Researcher: A binder to a helical surface must cover exposed hydrophobic side chains while accommodating the polar and charged ones between them. Here that surface belongs to the flagellar transcriptional regulator FlhD of Burkholderia mallei, and the binder is a nanobody, numbered sequentially rather than by an antibody scheme.

Target: MSATSEMLAEINEVNLSYLLLAQRLLREDKAMGMFRMGISEELADVLVNLTLAQTVKLAASNQMLCRFRFDDHALLSSLADKGRSSAVSHAHSAILMAGQPVESLR

Starting nanobody: ELQLVESGGGLVQAGGSLTVSCAASGFTLRYYWMHWSRQAPGKERELVATISAGSRILYADTVKGRFTISRDNAKNTLYLQMNSLKPEDTAMYYCARESPGLGEKTYWGQGTQVTVSG

A model of the two together, with the target as the first chain:
Amino acid sequence: MSATSEMLAEINEVNLSYLLLAQRLLREDKAMGMFRMGISEELADVLVNLTLAQTVKLAASNQMLCRFRFDDHALLSSLADKGRSSAVSHAHSAILMAGQPVESLR
Amino acid sequence: ELQLVESGGGLVQAGGSLTVSCAASGFTLRYYWMHWSRQAPGKERELVATISAGSRILYADTVKGRFTISRDNAKNTLYLQMNSLKPEDTAMYYCARESPGLGEKTYWGQGTQVTVSG
Repeated sequence: MSATSEMLAEINEVNLSYLLLAQRLLREDKAMGMFRMGISEELADVLVNLTLAQTVKLAASNQMLCRFRFDDHALLSSLADKGRSSAVSHAHSAILMAGQPVESLR
Repeated sequence: ELQLVESGGGLVQAGGSLTVSCAASGFTLRYYWMHWSRQAPGKERELVATISAGSRILYADTVKGRFTISRDNAKNTLYLQMNSLKPEDTAMYYCARESPGLGEKTYWGQGTQVTVSG
């Protein structure tokens, strides 16, 4: 078993955990689940309605299904106390960047 | 020479129990996501139990509490213990291996018939 194969198996396990958690959150409270997962209602409806077979097939991908919610290095650097002009401005930018639909990259 | 060979199917009375087995060859079962699916005549194939490479186990709601998936890594064999069987559990039961990666296919055995008379 190569190190690459082990890493792919780890990606599959993270994907499974992500999908199962998303389904549980959305089934308990859809609006709160969407908020915590940072996903649209359209995607939430797809995820909550996945069959077990579909969930397993999707989790077996060789790519991470989840993505980092914020793309703001300055905001993350300020958590390490490295000073910046405005954390609010950078958080606003990260929210805008995180809002871009991944689907538009098809 | 990847092979999945199911066995142990048969006729069982409602309320009874049955264990089906899947002997794997050509790969090491513990490294792969494995599942059992079933298909009744005229119905869509349904995944009923799965065990991940990390030993995470999931069941379809229709069998939860009645079916138990397990594997024996020394024998390279996957099992499905079915208890409290109902006529609606009648189906061809298939062992399957998922392959990680884009475009990789599911590998299926030929199946073993389970018939529950009621």

Modeller: All structures and outcomes here are computed, not measured. The starting nanobody has no reliable pose on FlhD.

Researcher: What does S to Y at position 99, in the binder's CDR3 loop, do?

Modeller: Predicted binding is reduced. A small hydroxyl side chain becomes a bulky phenol, but neither design docks convincingly, so contacts cannot explain the loss.

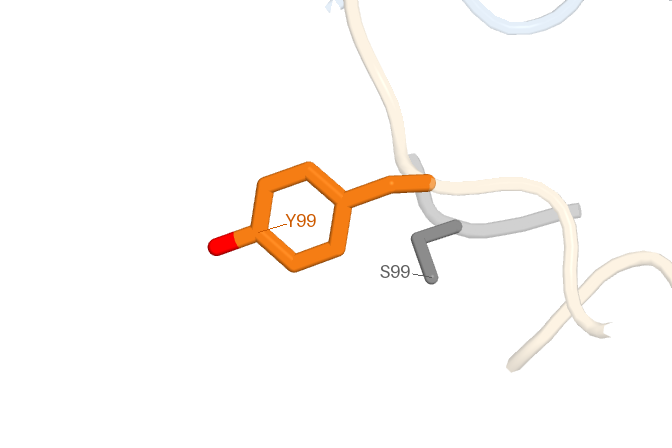
S to Y at position 99, old side chain gray and new orange, with no target residue (blue in close-ups) near enough to draw. In every panel, a dashed line is a polar contact in that particular model; some don't hold up in repeat predictions, and the text doesn't count them.

Researcher: And W to Y at position 33 in CDR1, with L to I at position 58 in CDR2?

Modeller: This variant is inferior by the score. Both swaps keep their chemical class, and without a dependable pose neither can be singled out.

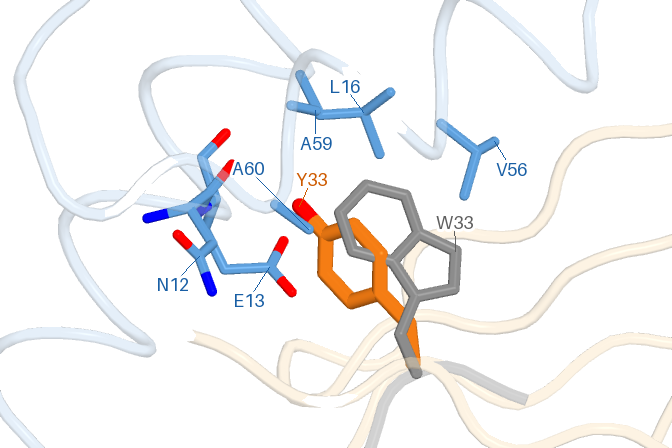
W to Y at position 33, with target N12, E13, L16 and V56.

Researcher: What about S to V at position 52 and Y to I at position 59 in CDR2, plus T to Q at position 106 in CDR3?

Modeller: Predicted binding is essentially unchanged. Each swap removes a hydroxyl, the placement stays uncertain, and the starting design remains the current lead.

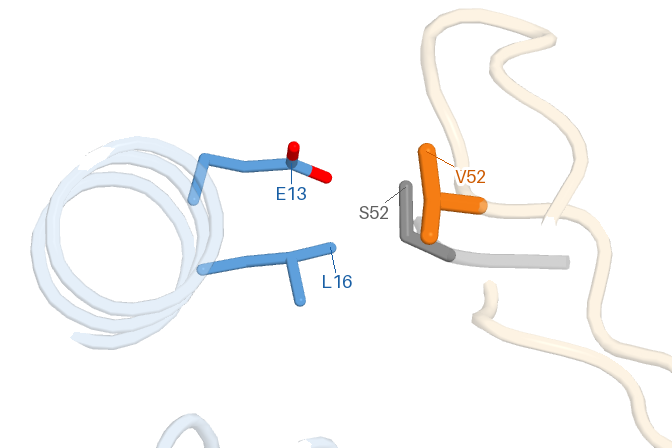
S to V at position 52, with target E13 and L16.

Researcher: In CDR3, G to H at position 101 and L to Q at position 102?

Modeller: The calculation disfavors the pair. Losing glycine may restrict the loop, though there is no trustworthy pose to support that.

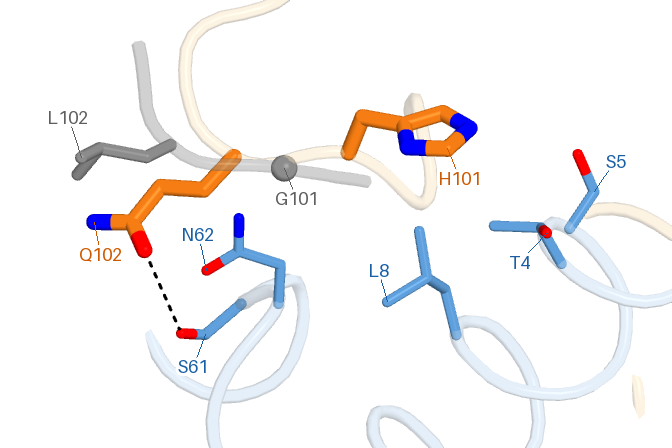
G to H at position 101 and L to Q at position 102, with target S5, L8, S61 and N62.

Researcher: E to Q at position 98, also in CDR3?

Modeller: Predicted affinity increases, making this the current lead. A pose now emerges, with binder Q98 just grazing target V56 and A60. Glutamine keeps glutamate's size without its charge, so it may be less costly to bury beside those nonpolar residues.

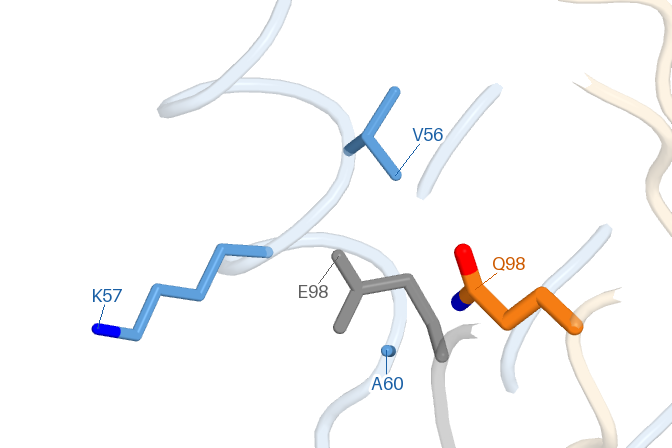
E to Q at position 98, with target V56, K57 and A60.

Researcher: Building on that, W to F at position 33, T to I at position 50 in CDR2, and L to S at position 102?

Modeller: The variant ties by the score and is not kept. Binder F33 still lies against target N12, L16 and A59, but lacks tryptophan's hydrogen bond to E13. Binder I50 meets target V56 as threonine did, while position 102 loses its backbone hydrogen bond to target N62. New hydrogen bonds from binder Y31 and Y32 to target E6 and S5 may compensate.

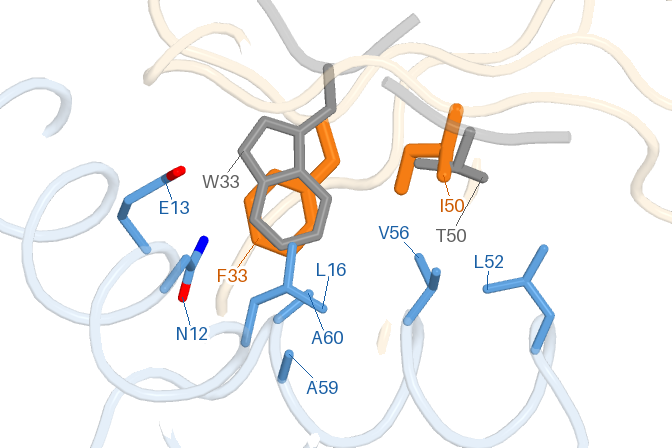
W to F at position 33 and T to I at position 50, with target E13, L16, L52 and V56.

Researcher: L to M at position 29 in CDR1, with P to V at position 100 in CDR3?

Modeller: Together they are predicted to weaken binding. Binder L29 has no stable target contact, whereas P100 rests on target M1, L8 and A9. The variant's pose is unreliable, leaving the cause unclear.

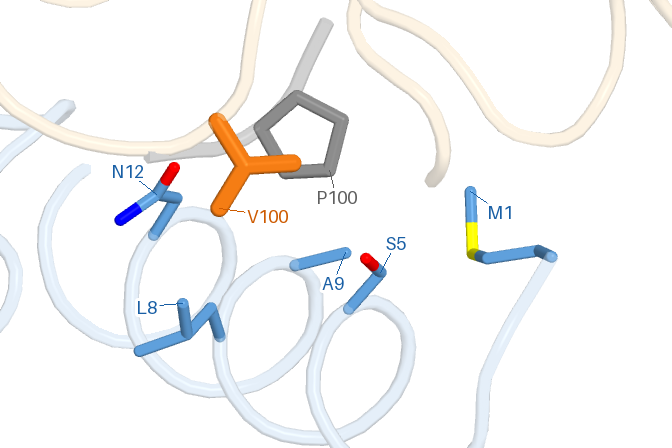
P to V at position 100, with target M1, L8 and A9.

Researcher: T to I at position 50, now with L to M at position 102?

Modeller: Predicted affinity decreases. The pose becomes uncertain, so the old contacts with target V56 and N62 cannot be followed. Binder I50 is tolerated in the earlier combination, which casts suspicion on methionine without isolating it.

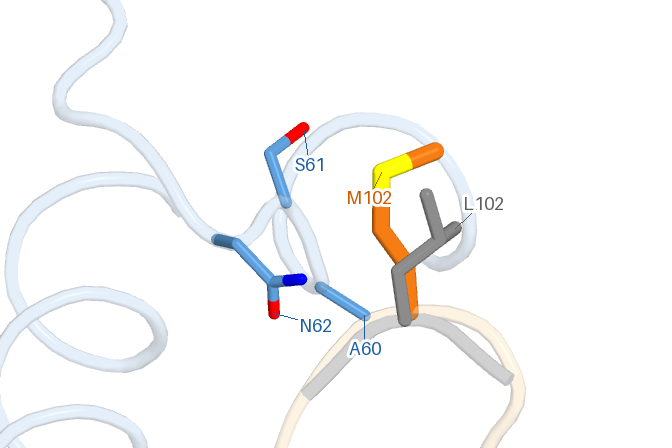
L to M at position 102, with target A60, S61 and N62.

Researcher: What about W to F at position 33 alone?

Modeller: Predicted binding is about the same, so the current lead stays. The smaller ring keeps its packing on target N12, L16, V56 and A59, adds A60, and gives up the E13 hydrogen bond. The pose shifts: binder Y31 gains target M1 and E6, while binder L47 and T50 leave target V56. Gains and losses appear to cancel.

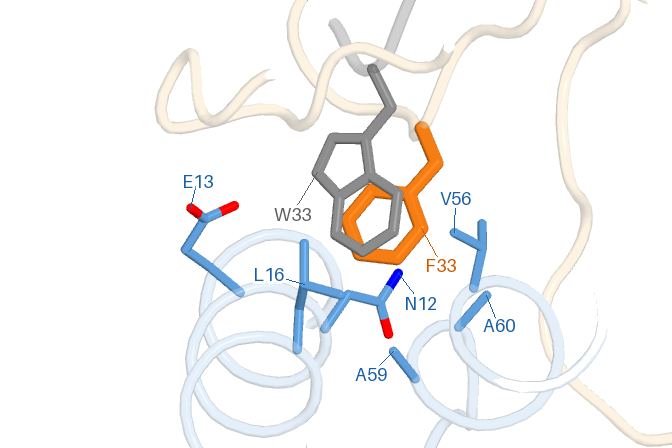
W to F at position 33, with target N12, E13, L16, V56, A59 and A60.

Researcher: Y to W at position 32 in CDR1, with S to Y at position 52 and R to H at position 56 in CDR2?

Modeller: That variant is far inferior by the score, with no credible pose. In the current lead, binder Y32 touches target M1, and binder S52 and R56 hydrogen-bond to target E13 and S17, respectively. Tyrosine may be too large beside E13, but any of these swaps could contribute.

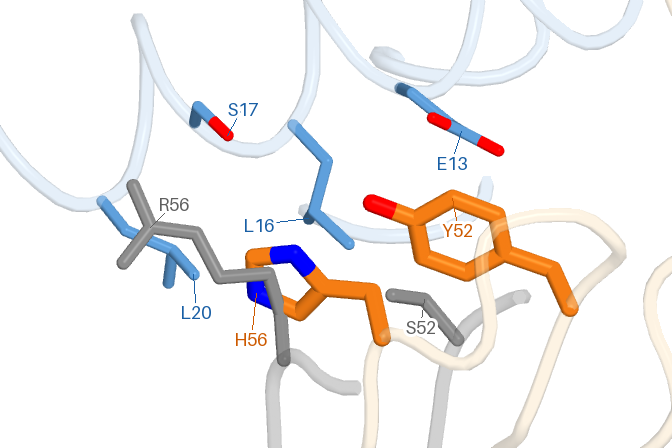
R to H at position 56 and S to Y at position 52, with target E13, L16, S17 and L20.

Researcher: W to F at position 33 with P to T at position 100?

Modeller: The calculation shows no real preference, so neither swap is kept. Binder F33 again trades the bond to target E13 for contact with A60. Threonine loses proline's packing and only brushes target N12, A60 and N62. A new salt bridge between binder R30 and target E6 may offset that.

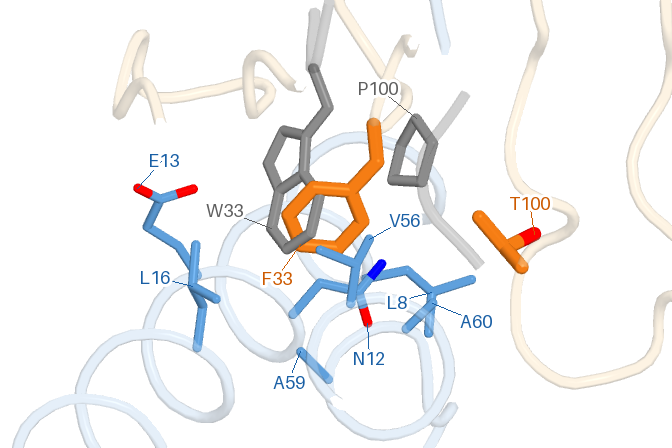
W to F at position 33 and P to T at position 100, with target L8, N12, L16 and A60.

Researcher: R to I at position 56 with S to G at position 99?

Modeller: This pair is predicted to strengthen binding and joins Q98 in the current lead. Isoleucine keeps arginine's packing on target L16 and S17, but loses L20 and the S17 hydrogen bond. Position 99 makes no lasting contact either way, yet binder P100 and L102 gain packing on target S5 and N62. Glycine may let CDR3 settle, or isoleucine may suit the leucine surface; the effects are not separated.

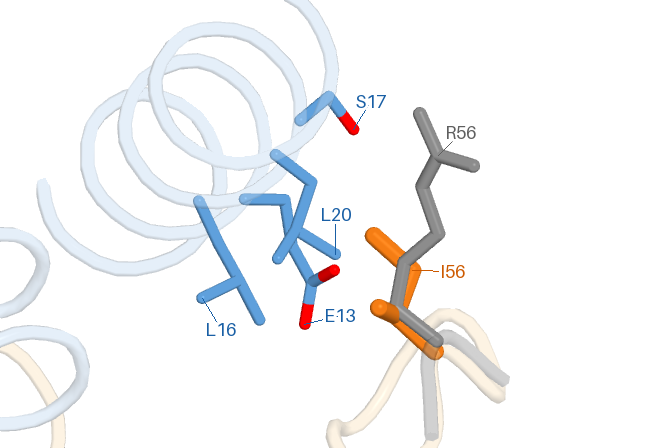
R to I at position 56, with target E13, L16, S17 and L20.

Researcher: From there, W to F at position 33, P to V at position 100 and T to N at position 106?

Modeller: Predicted binding is greatly improved, and all three swaps are carried forward. Binder F33 exchanges target E13 for A60. Position 100 moves from target S5, L8 and A9 to S61, while binder Y31 takes up target S5, E6 and A9. Position 106 has no persistent contact before or after. Since F33 alone is neutral and V100 appears in a disfavored variant, the gain probably depends on the combination or the preceding swaps.

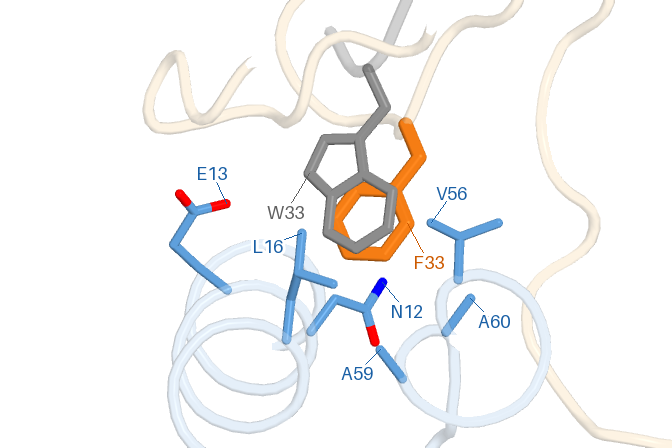
W to F at position 33, with target N12, E13, L16, V56, A59 and A60.

Researcher: F to S at position 33 with L to Y at position 102?

Modeller: Predicted binding is reduced. Serine hydrogen-bonds to target N12 but gives up the ring's broad packing, and tyrosine loses leucine's contact with target L58. Lost hydrophobic coverage is a plausible cause, at either position or both.

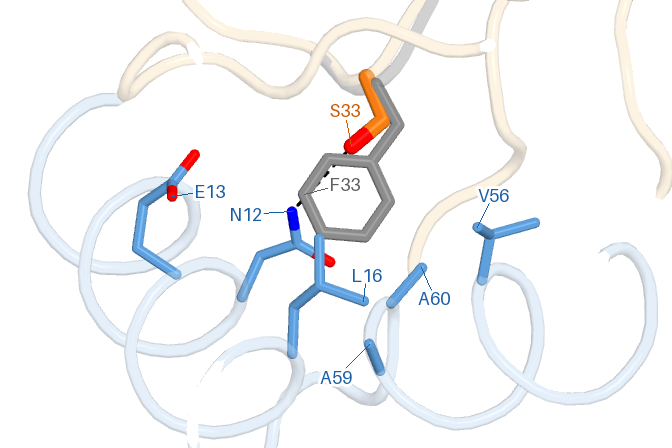
F to S at position 33, with target N12, L16, V56, A59 and A60.

Researcher: Which design is best overall?

Modeller: The one carrying F33, I56, Q98, G99, V100 and N106. It is far superior to the start by the score, with moderate confidence in its predicted interface.

Final nanobody: ELQLVESGGGLVQAGGSLTVSCAASGFTLRYYFMHWSRQAPGKERELVATISAGSIILYADTVKGRFTISRDNAKNTLYLQMNSLKPEDTAMYYCARQGVGLGEKNYWGQGTQVTVSG

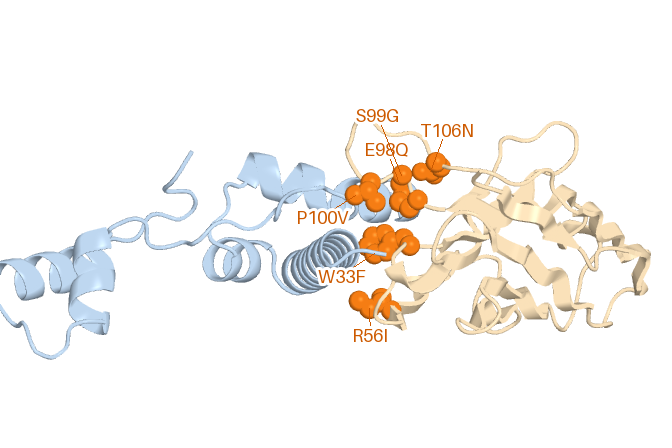
The final complex, target pale blue and binder pale orange, with side chains that differ from the start as orange spheres.

Researcher: So what does this target want from a binder?

Modeller: The predictions favor an aromatic ring at binder position 33, covering target N12, L16, V56, A59 and A60. Aliphatic side chains flank it: binder I56 on target L16, binder L58 on target L20 and L52, and framework L47 on target L52 and A53. Target E13 takes hydrogen bonds from the binder's small S52 and the backbone of A53 and G54, while binder Y31 covers the target's N-terminal helix.

In CDR3, they favor neutral glutamine at 98 and, in combination, G99 and V100, with binder G101 bonding backbone to backbone with target A60, and binder L102 against target L58. They argue against glutamate at 98 and tyrosine at 99 and, less certainly because those swaps come with others, against serine at 33, a bulky ring at 52 and replacing G101.